Q: What is the target?

A: It is the glutamate ligase domain of a Mur ligase family protein from Alphaproteobacteria.

Q: Here is the target sequence: MRCNAIREGLTGFVSDPRDNPGRFNEFRYNGARVFIDFAHNPHSIAAVCDALSVFPSTRRFLMLSQPGDRSDQDIDEATTTALQFQPDLIVAAEIADYLRGRALSETPGLIEASAIAAGIKPENILHASSPSKGAKVILDQVQPGDLILLLVLSDRERVFETLAGP

And here is the starting design, an 88-residue minibinder: MSRREQQRIIRRALRSAKKHKRLLRRLIRRTRSRSNRRAFKHWYRMFSKFERRFRRIDEDDDDQLEDSVFYFKLFVRDVLEEIRARLR

Modelled complex:
């Protein structure tokens, strides 16, 4: 699998949900650009943010989640790295199937704490009970010129369904 | 994959970054548009950032290499599309 992805990346890679579901999948929604990606470690997150830097934007929305088996330090690093995207609004999404021994709201709370420590105003940080609900909160308010990055590890099919519905 | 294959892929990516930086440097010198010059300079710096990422890939970390190549190719495609849009 990894060898195939590297070969495809060198020979004219196509980012289509059918070919690479959940990986830099680009959608248009109400004139906004929406990207879905499953990047979850700092190197991948930084690369996604760098790739998106080509696009102009009026506002930027970020959704992210972290599985509960990551250390507090890992969650902080991933969140801080994702802030390279310079979001105006952040949604910390719960992934209830991936609590891994943590309590509900624990990892979204850590994401929020990291974002606040990095200077994001609390009113610009939202929690969502799932990635699909977090995506809906963002998509209900997007406008032409907005750039949206949805970092989705779980519930990806429902997030795609949210994007498909007008 | 082997270290030889990994190094071949990295060298190919670095050559591509260098090629596009040369194109951007020419465009920076020739454009009379401040907005275009700002965008071209930004993309030039981003290609340099990708080069540094490629040079820092850990040995035998196929996932890091795969990710870097994937996003780099998309960045190249999108930069070229934006250049074309700004010139015509």
């Amino acid at each position: 699998m990894r060898c195939n992805a590297i070969r495809e990346g060198l020979t004219g890679f196509v980012s289509d949900p059918r070919d690479n579901p959940g990986r830099f999948n680009e959608f248009r929604y109400n004139g906004a650009r929406v990207f879905i990606d499953f990047a979850h470690n700092p190197h991948s997150i930084a690369a996604v943010c760098d790739a998106l830097s080509v696009f102009p934007s009026t506002r930027r929305f970020l959704m992210l989640s972290q599985p509960g088996d990551r250390s507090d330090q890992d969650i902080d690093e991933a969140t801080t790295t994702a802030l390279q995207f310079q979001p105006d609004l952040i949604v910390a999404a719960e992934i209830a199937d991936y609590l891994r021994g943590r309590a509900l709201s624990e990892t979204p709370g850590l994401i929020e704490a990291s974002a606040i420590a990095a200077g994001i105003k609390p009113e610009n940080i939202l929690h969502a009970s799932s990635p699909s609900k977090g995506a809906k909160v963002i998509l209900d308010q997007v406008q032409p010129g907005d750039l949206i990055l949805l970092l989705v590890l779980s519930d990806r099919e429902r997030v795609f369904e949210t994007l498909a519905g007008p | 994959m082997s270290r030889r294959e990994q190094q071949r892929i990295i060298r190919r990516a670095l050559r591509s970054a260098k090629k596009h930086k040369r194109l951007l440097r020419r465009l920076i010198r020739r454009t009379r548009s401040r907005s275009n010059r700002r965008a071209f300079k930004h993309w030039y710096r981003m290609f340099s950032k990708f080069e540094r990422r490629f040079r820092r890939i850990d040995e035998d970390d196929d996932d890091q290499l795969e990710d870097s190549v994937f996003y780099f190719k998309l960045f190249v495609r999108d930069v070229l599309e934006e250049i074309r849009a700004r010139l015509r």

Where do they meet?

A: Every structure and binding verdict here is computed rather than measured. The binder's second and third helices lie against a target helix carrying H43, S44, A47, V48, D50, A51 and S53. Beside it are the target's strand residues F24 and D37 and loop residues R23, V54 and F55.

Q: The first mutant combines R53H and D63F. Binder R53 lies against target A47 and forms a salt bridge with target D50, while binder D63 has no steady contact. Is the pair positive, negative or null for affinity?

A: Strongly negative, by prediction, and no reliable pose emerges. Histidine is shorter than arginine and mostly uncharged, so it probably gives up the salt bridge, though D63F may share the blame.

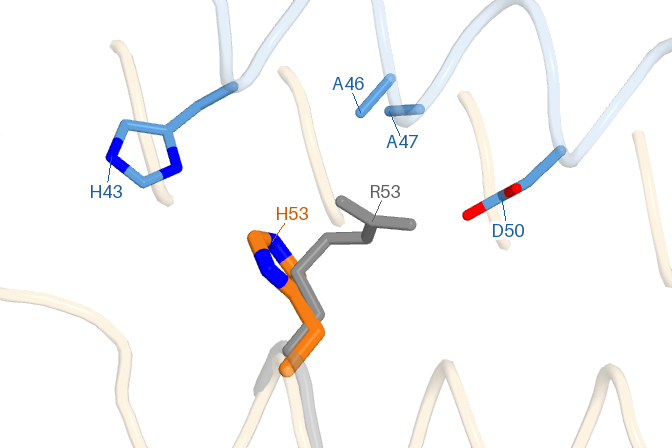
R53H overlaid on the earlier pose near target A47 and D50, with the old side chain gray, the new one orange and target residues blue. Dashes in these pictures mark polar contacts in a single prediction; the discussion ignores those that don't recur across predictions.

Q: Next come Y71R, D78S and E82K. Binder Y71 touches target F24, D37, A47, V48 and A51 and hydrogen-bonds to D37. Binder D78 rests on target V54 and F55, and E82 grazes V54. Is binding lower or higher?

A: Predicted binding is much lower, and the binder cannot be placed with confidence. Putting a charge in the tyrosine's largely nonpolar pocket is a plausible cause, but three residues change at once.

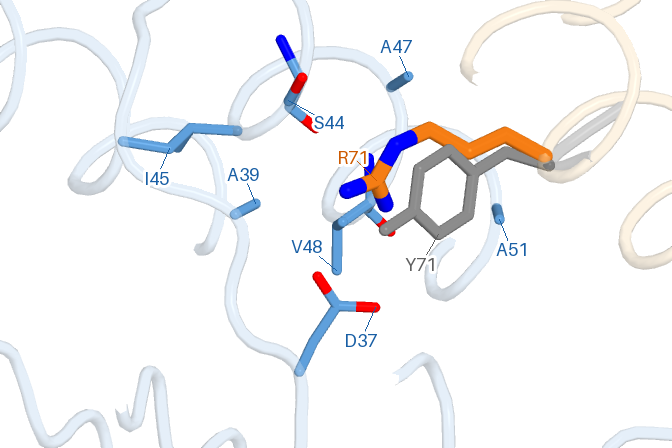
Y71R overlaid on the earlier pose among target D37, A47, V48 and A51.

Q: Binder F70 sits against target F13, R23 and F24. Would F70L tighten or loosen the grip?

A: Loosen it greatly, in the prediction, leaving no trustworthy pose. Leucine keeps the hydrophobic character, so the ring's size and flat face seem to matter.

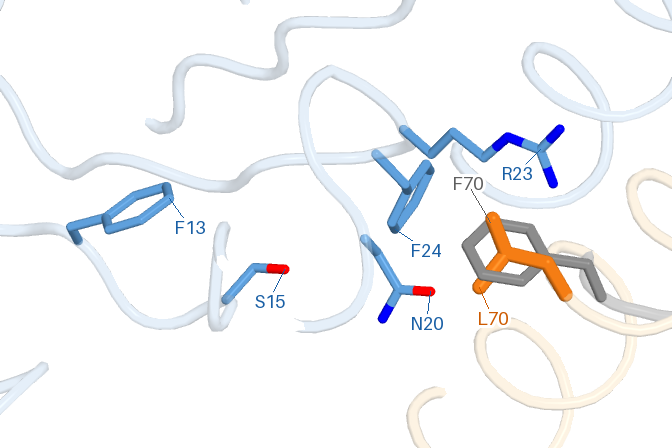
F70L beside target F13, R23 and F24.

Q: Binder Q64 touches target H43, and Y71 fills its pocket by target D37. Do Q64N and Y71M together improve or spoil binding?

A: They are predicted to spoil it badly, and the pose is again uncertain. Methionine lacks both the ring and the hydroxyl, which may explain it, although Q64N could contribute.

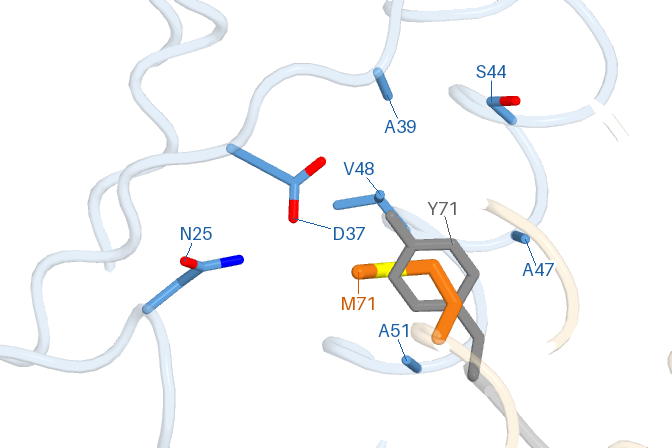
Y71M among target D37, A47, V48 and A51.

Q: Can D78L, replacing the binder aspartate that rests on target V54 and F55, be regarded as beneficial?

A: No, it is computed to be inconsequential. Leucine keeps both contacts and reaches target F24, while binder Y71 picks up target S44. More nonpolar contact here apparently adds little, so the starting design stays.

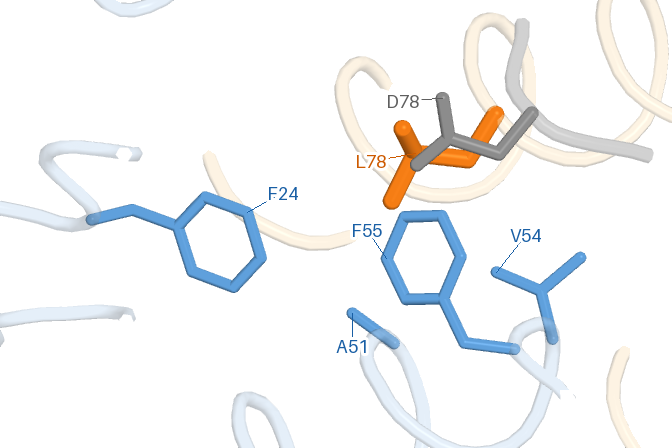
D78L near target F24, V54 and F55.

Q: Binder F50 lies on target D50, and binder E82 only brushes target V54. How do F50W and E82M rate for affinity?

A: Strongly positive, by prediction, and this becomes the best design so far. Binder W50 spreads over target A47, D50 and A51, binder M82 reaches target P56, and binder M46 adds target S53. Small alanines leave room for a broad ring, and methionine suits a nonpolar loop, but neither mutation can be credited alone.

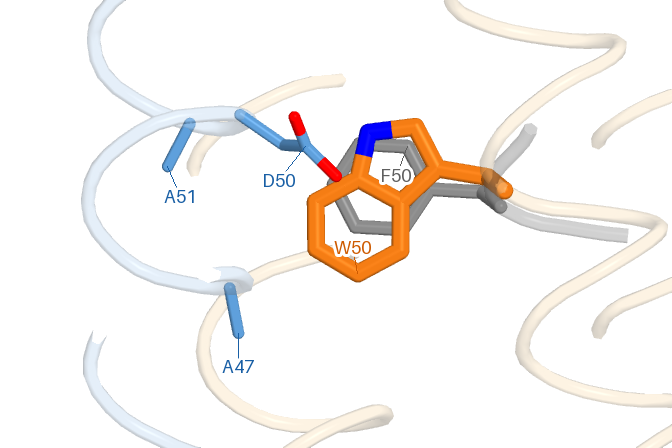
F50W against target A47, D50 and A51.

Q: On that design, consider I9R and D67N. Binder I9 has no steady contact. Binder D67 forms a salt bridge with target R23, touches H43 and hydrogen-bonds to S44. Is binding lower or higher?

A: Lower, as modelled, so both are dropped. Binder N67 hydrogen-bonds to target R23 and S44 but has no charge for a salt bridge. That is the likelier cause, since binder R9 makes no steady contact either, though an effect on the fold is possible.

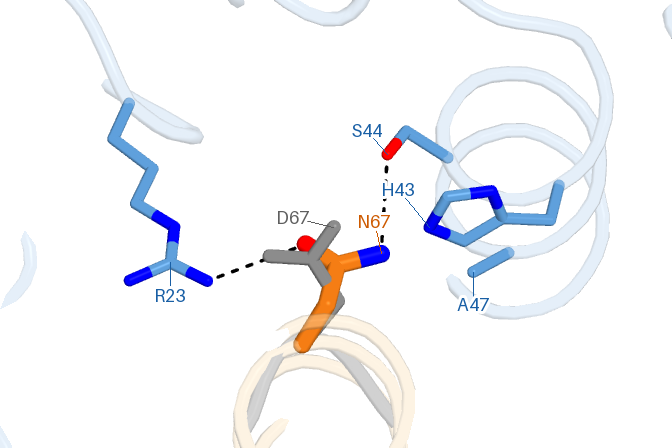
D67N near target R23, H43 and S44.

Q: Binder L74 touches target F13 and F24. Would L74K tighten or loosen the grip?

A: Tighten it, according to the prediction, and this is now the best design so far. The pose shifts, the lysine touches only target F24, and binder F70 gains target N20. Lysine's carbon chain can presumably lie on the ring while its charged tip stays in water, though the contacts do not fully explain the gain.

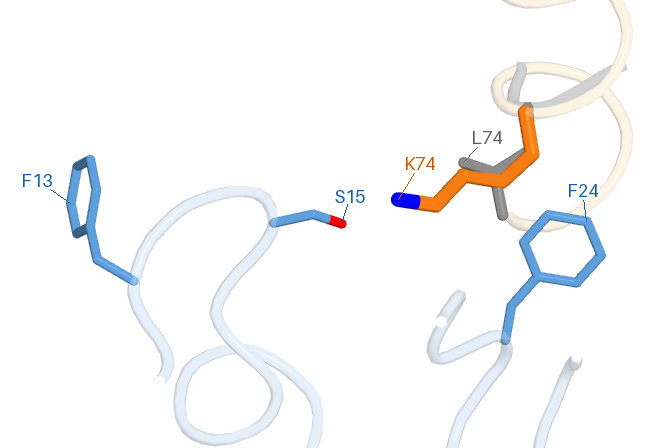
L74K near target F13, S15 and F24.

Q: Binder F70 now contacts target N20, R23 and F24. In this setting, does F70L improve or spoil binding?

A: It is expected to spoil it severely. Leucine retains only target R23, and binder W43 loses a hydrogen bond to the backbone of target V54. A new salt bridge from binder K74 to target E26 does not compensate. Reaching target F24 seems to require the ring.

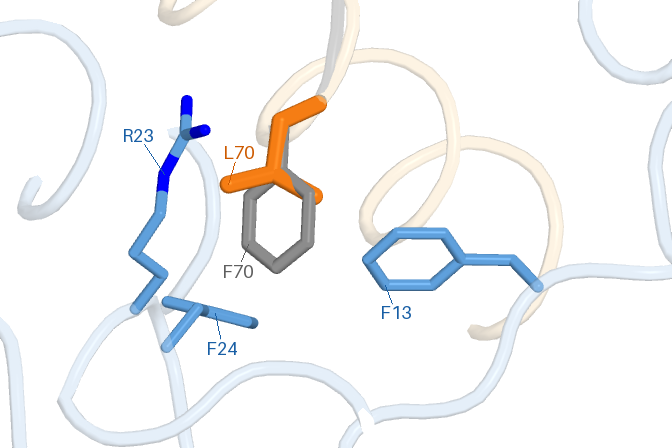
F70L near target F13, R23 and F24, with the old binder overlaid on the new pose.

Q: Can F70D, replacing that same ring beside target N20, R23 and F24, be regarded as beneficial?

A: No, it is predicted to be highly detrimental. The aspartate hydrogen-bonds to target N20 but forms no salt bridge with R23. The pose moves, binder Y71 meets target R23, binder K74 pairs with target E26, and binder W43 again loses its backbone bond. Polar contacts appear to be a poor substitute for aromatic packing here.

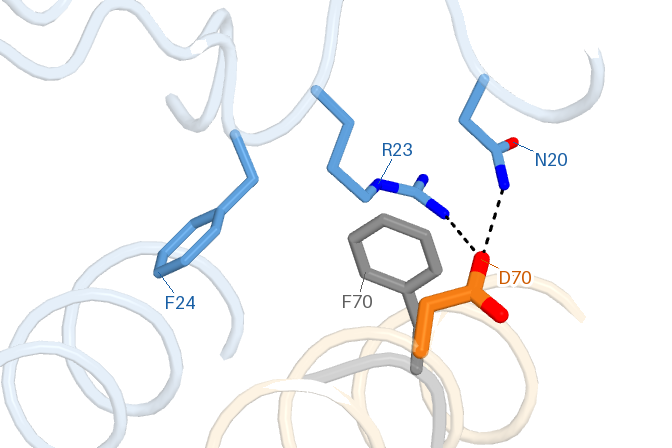
F70D beside target N20, R23 and F24.

Q: Binder M46 lies against target D50 and S53. Is M46R positive, negative or null for affinity?

A: Null, most likely, on the computed result, so methionine stays. The arginine forms a salt bridge with target D50 and a hydrogen bond with S53, and in a shifted pose binder K49 bonds to target Q84. The new bonds may only repay the cost of shedding water and fixing a flexible side chain.

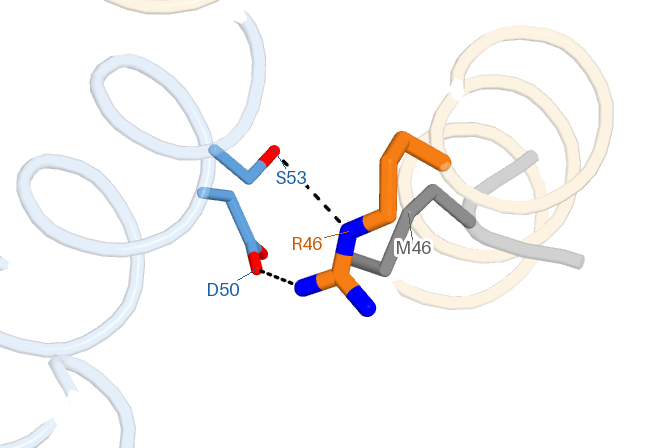
M46R beside target D50 and S53.

Q: Binder Y71 touches target F24, D37, A47 and V48 and hydrogen-bonds to D37. Is binding lower or higher after Y71M alone?

A: Far lower, by prediction. Methionine touches target F24, A47, V48 and A51 but not D37. The pose shifts, and binder W43 loses its bond to target V54. Nonpolar filling seems insufficient, and the pocket probably wants a rigid ring that presents a hydroxyl to the aspartate.

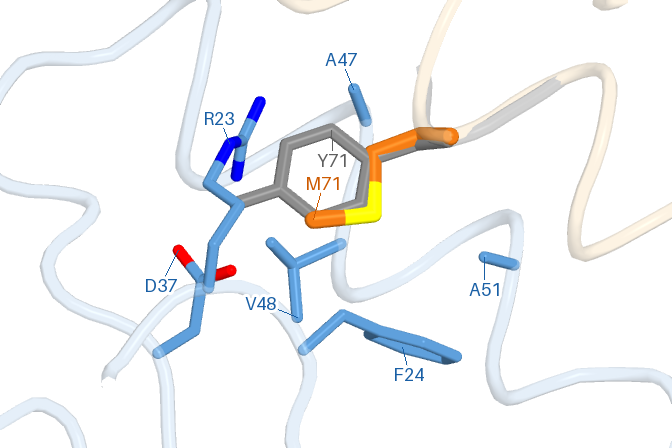
Y71M among target F24, D37, A47 and V48, with the old binder overlaid on the new pose.

Q: Binder W50 covers target A47, D50 and A51, binder K74 touches target F24, and binder D78 rests on target V54 and F55. Would W50V, K74L and D78V tighten or loosen the grip?

A: Loosen it sharply, as modelled. Binder L74 and V78 keep their neighbors, but V50 makes no steady contact. The pose moves, and binder H42, W43 and M46 lose contacts at target S53 and V54, despite gains at target Q84 and S44. Losing the large ring probably unseats the second helix, but this mutant also undoes the favorable L74K, so the causes are mixed.

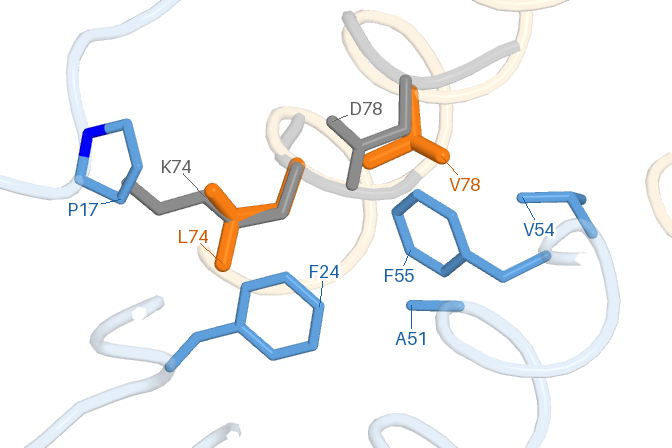
D78V and K74L near target F24, V54 and F55, with the old binder overlaid on the new pose.

Q: Binder D78 still rests on target V54 and F55. Does D78N improve or spoil binding?

A: It is predicted to improve it, giving a new best design so far. Asparagine keeps both contacts and hydrogen-bonds to the backbone of target A51. Binder E81 pairs with target R33 and binder M82 reaches target F55, while binder W43, M46 and W50 each give up a contact. The amide can donate a hydrogen bond, which neither aspartate nor leucine can, and that may explain why merely removing the charge was not enough.

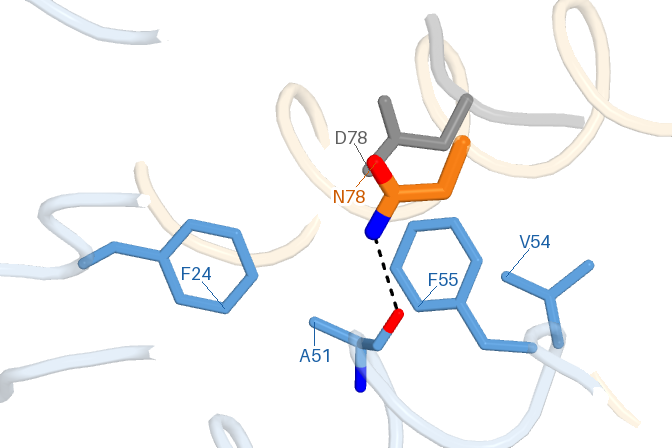
D78N near target A51, V54 and F55.

Q: Binder H42 grazes target S53, binder W43 lies on target V54, and binder A85 has no steady contact. Can H42F, W43F and A85E be regarded as beneficial?

A: Yes, the prediction finds them beneficial, and all three enter the best design so far. Binder F42 settles on target S53, binder F43 keeps target V54, and binder E85 forms a salt bridge with target R33, although binder N78 loses touch with V54. Closer packing and the added charge pair could both help.

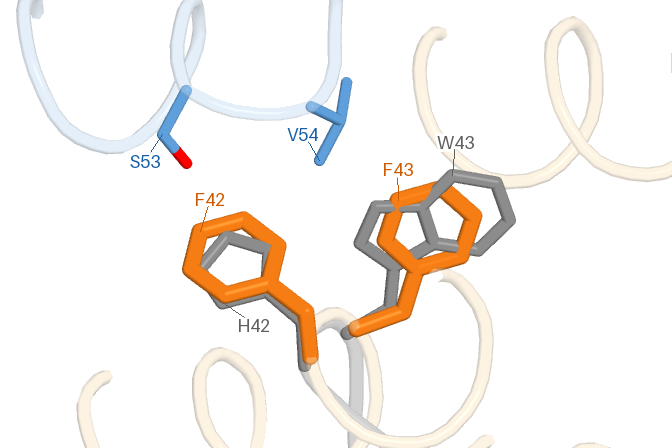
H42F and W43F beside target S53 and V54.

Q: Binder Q64 now only skims target H43, and binder K74 touches target F24. How do Q64E and K74Q rate for affinity?

A: Null, by prediction, so neither is kept. Binder E64 rests on target H43, and binder Q74 stays on target F24. Unless the two effects cancel, position 74 seems to accept a long, polar-tipped side chain with or without a charge.

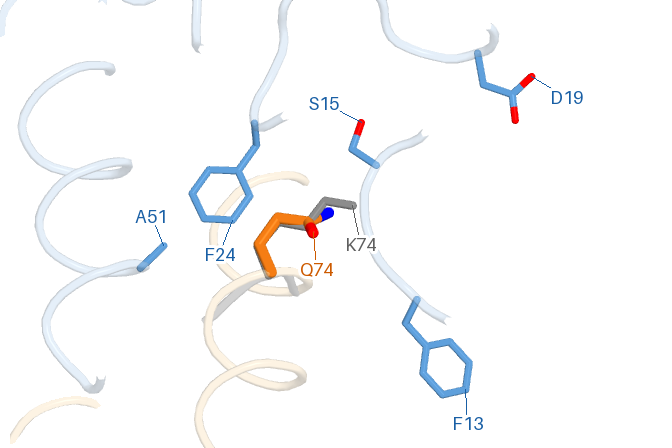
K74Q near target F13, S15 and F24.

Q: Binder F42, F43 and K74 touch target S53, V54 and F24, respectively. Is binding lower or higher after F42H, F43W and K74I?

A: Much lower, as computed. Binder H42 hardly reaches target S53, W43 and I74 keep the same partners, and binder N78 regains target V54. Such small contact changes do not explain the drop. Isoleucine may suit position 74 poorly, as leucine seemed to, but the two reversions could also matter.

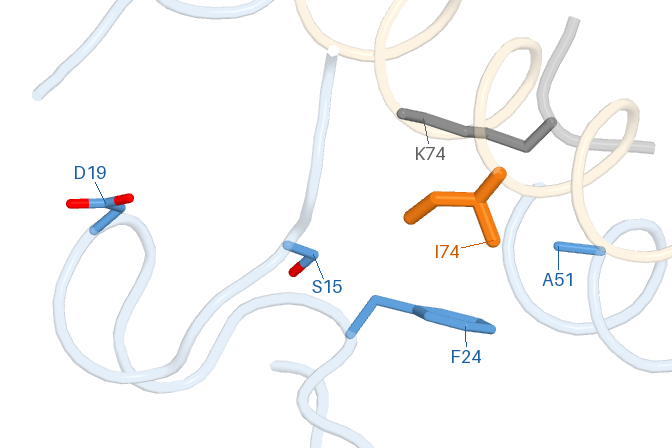
K74I near target S15, D19 and F24.

Q: Which design is best overall?

A: The one carrying H42F, W43F, F50W, L74K, D78N, E82M and A85E. It has a confidently modelled interface and is predicted to bind far better than the start.

Its sequence is: MSRREQQRIIRRALRSAKKHKRLLRRLIRRTRSRSNRRAFKFFYRMFSKWERRFRRIDEDDDDQLEDSVFYFKKFVRNVLEMIRERLR

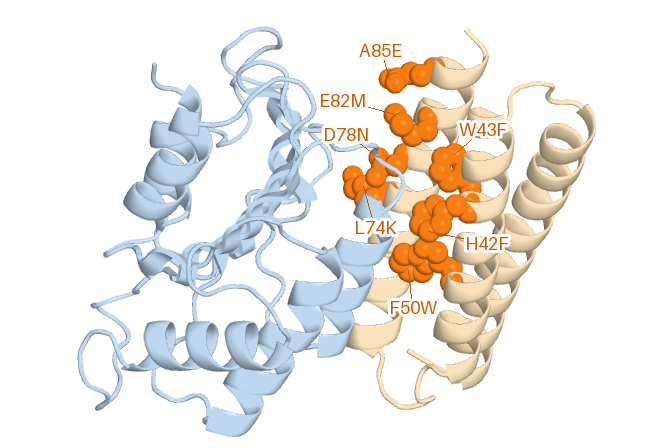
The final complex, with the target pale blue, the binder pale orange and the side chains that differ from the start as orange spheres.

Q: What does this target want from a binder?

A: The predictions most clearly favor two aromatic anchors: binder F70 against target R23 and F24, and binder Y71 in the neighboring pocket, bonded to target D37. They also favor a long, polar-tipped residue at binder position 74 and an amide at 78 to bond with the backbone of target A51.

Support from combined mutations is less certain. It points to tryptophan at binder position 50 over target A47, phenylalanines at 42 and 43 by target S53 and V54, and methionine at 82 by target V54 and F55. It also suggests complementary charges: binder R53 for target D50, binder D67 for target R23 and binder E85 for target R33.

The predictions argue against replacing either anchor with a nonaromatic residue, and probably against shrinking binder position 50, removing the charges at 53 and 67, or placing a branched hydrophobic residue at 74. Extra contacts alone, as with D78L and M46R, bring no predicted gain.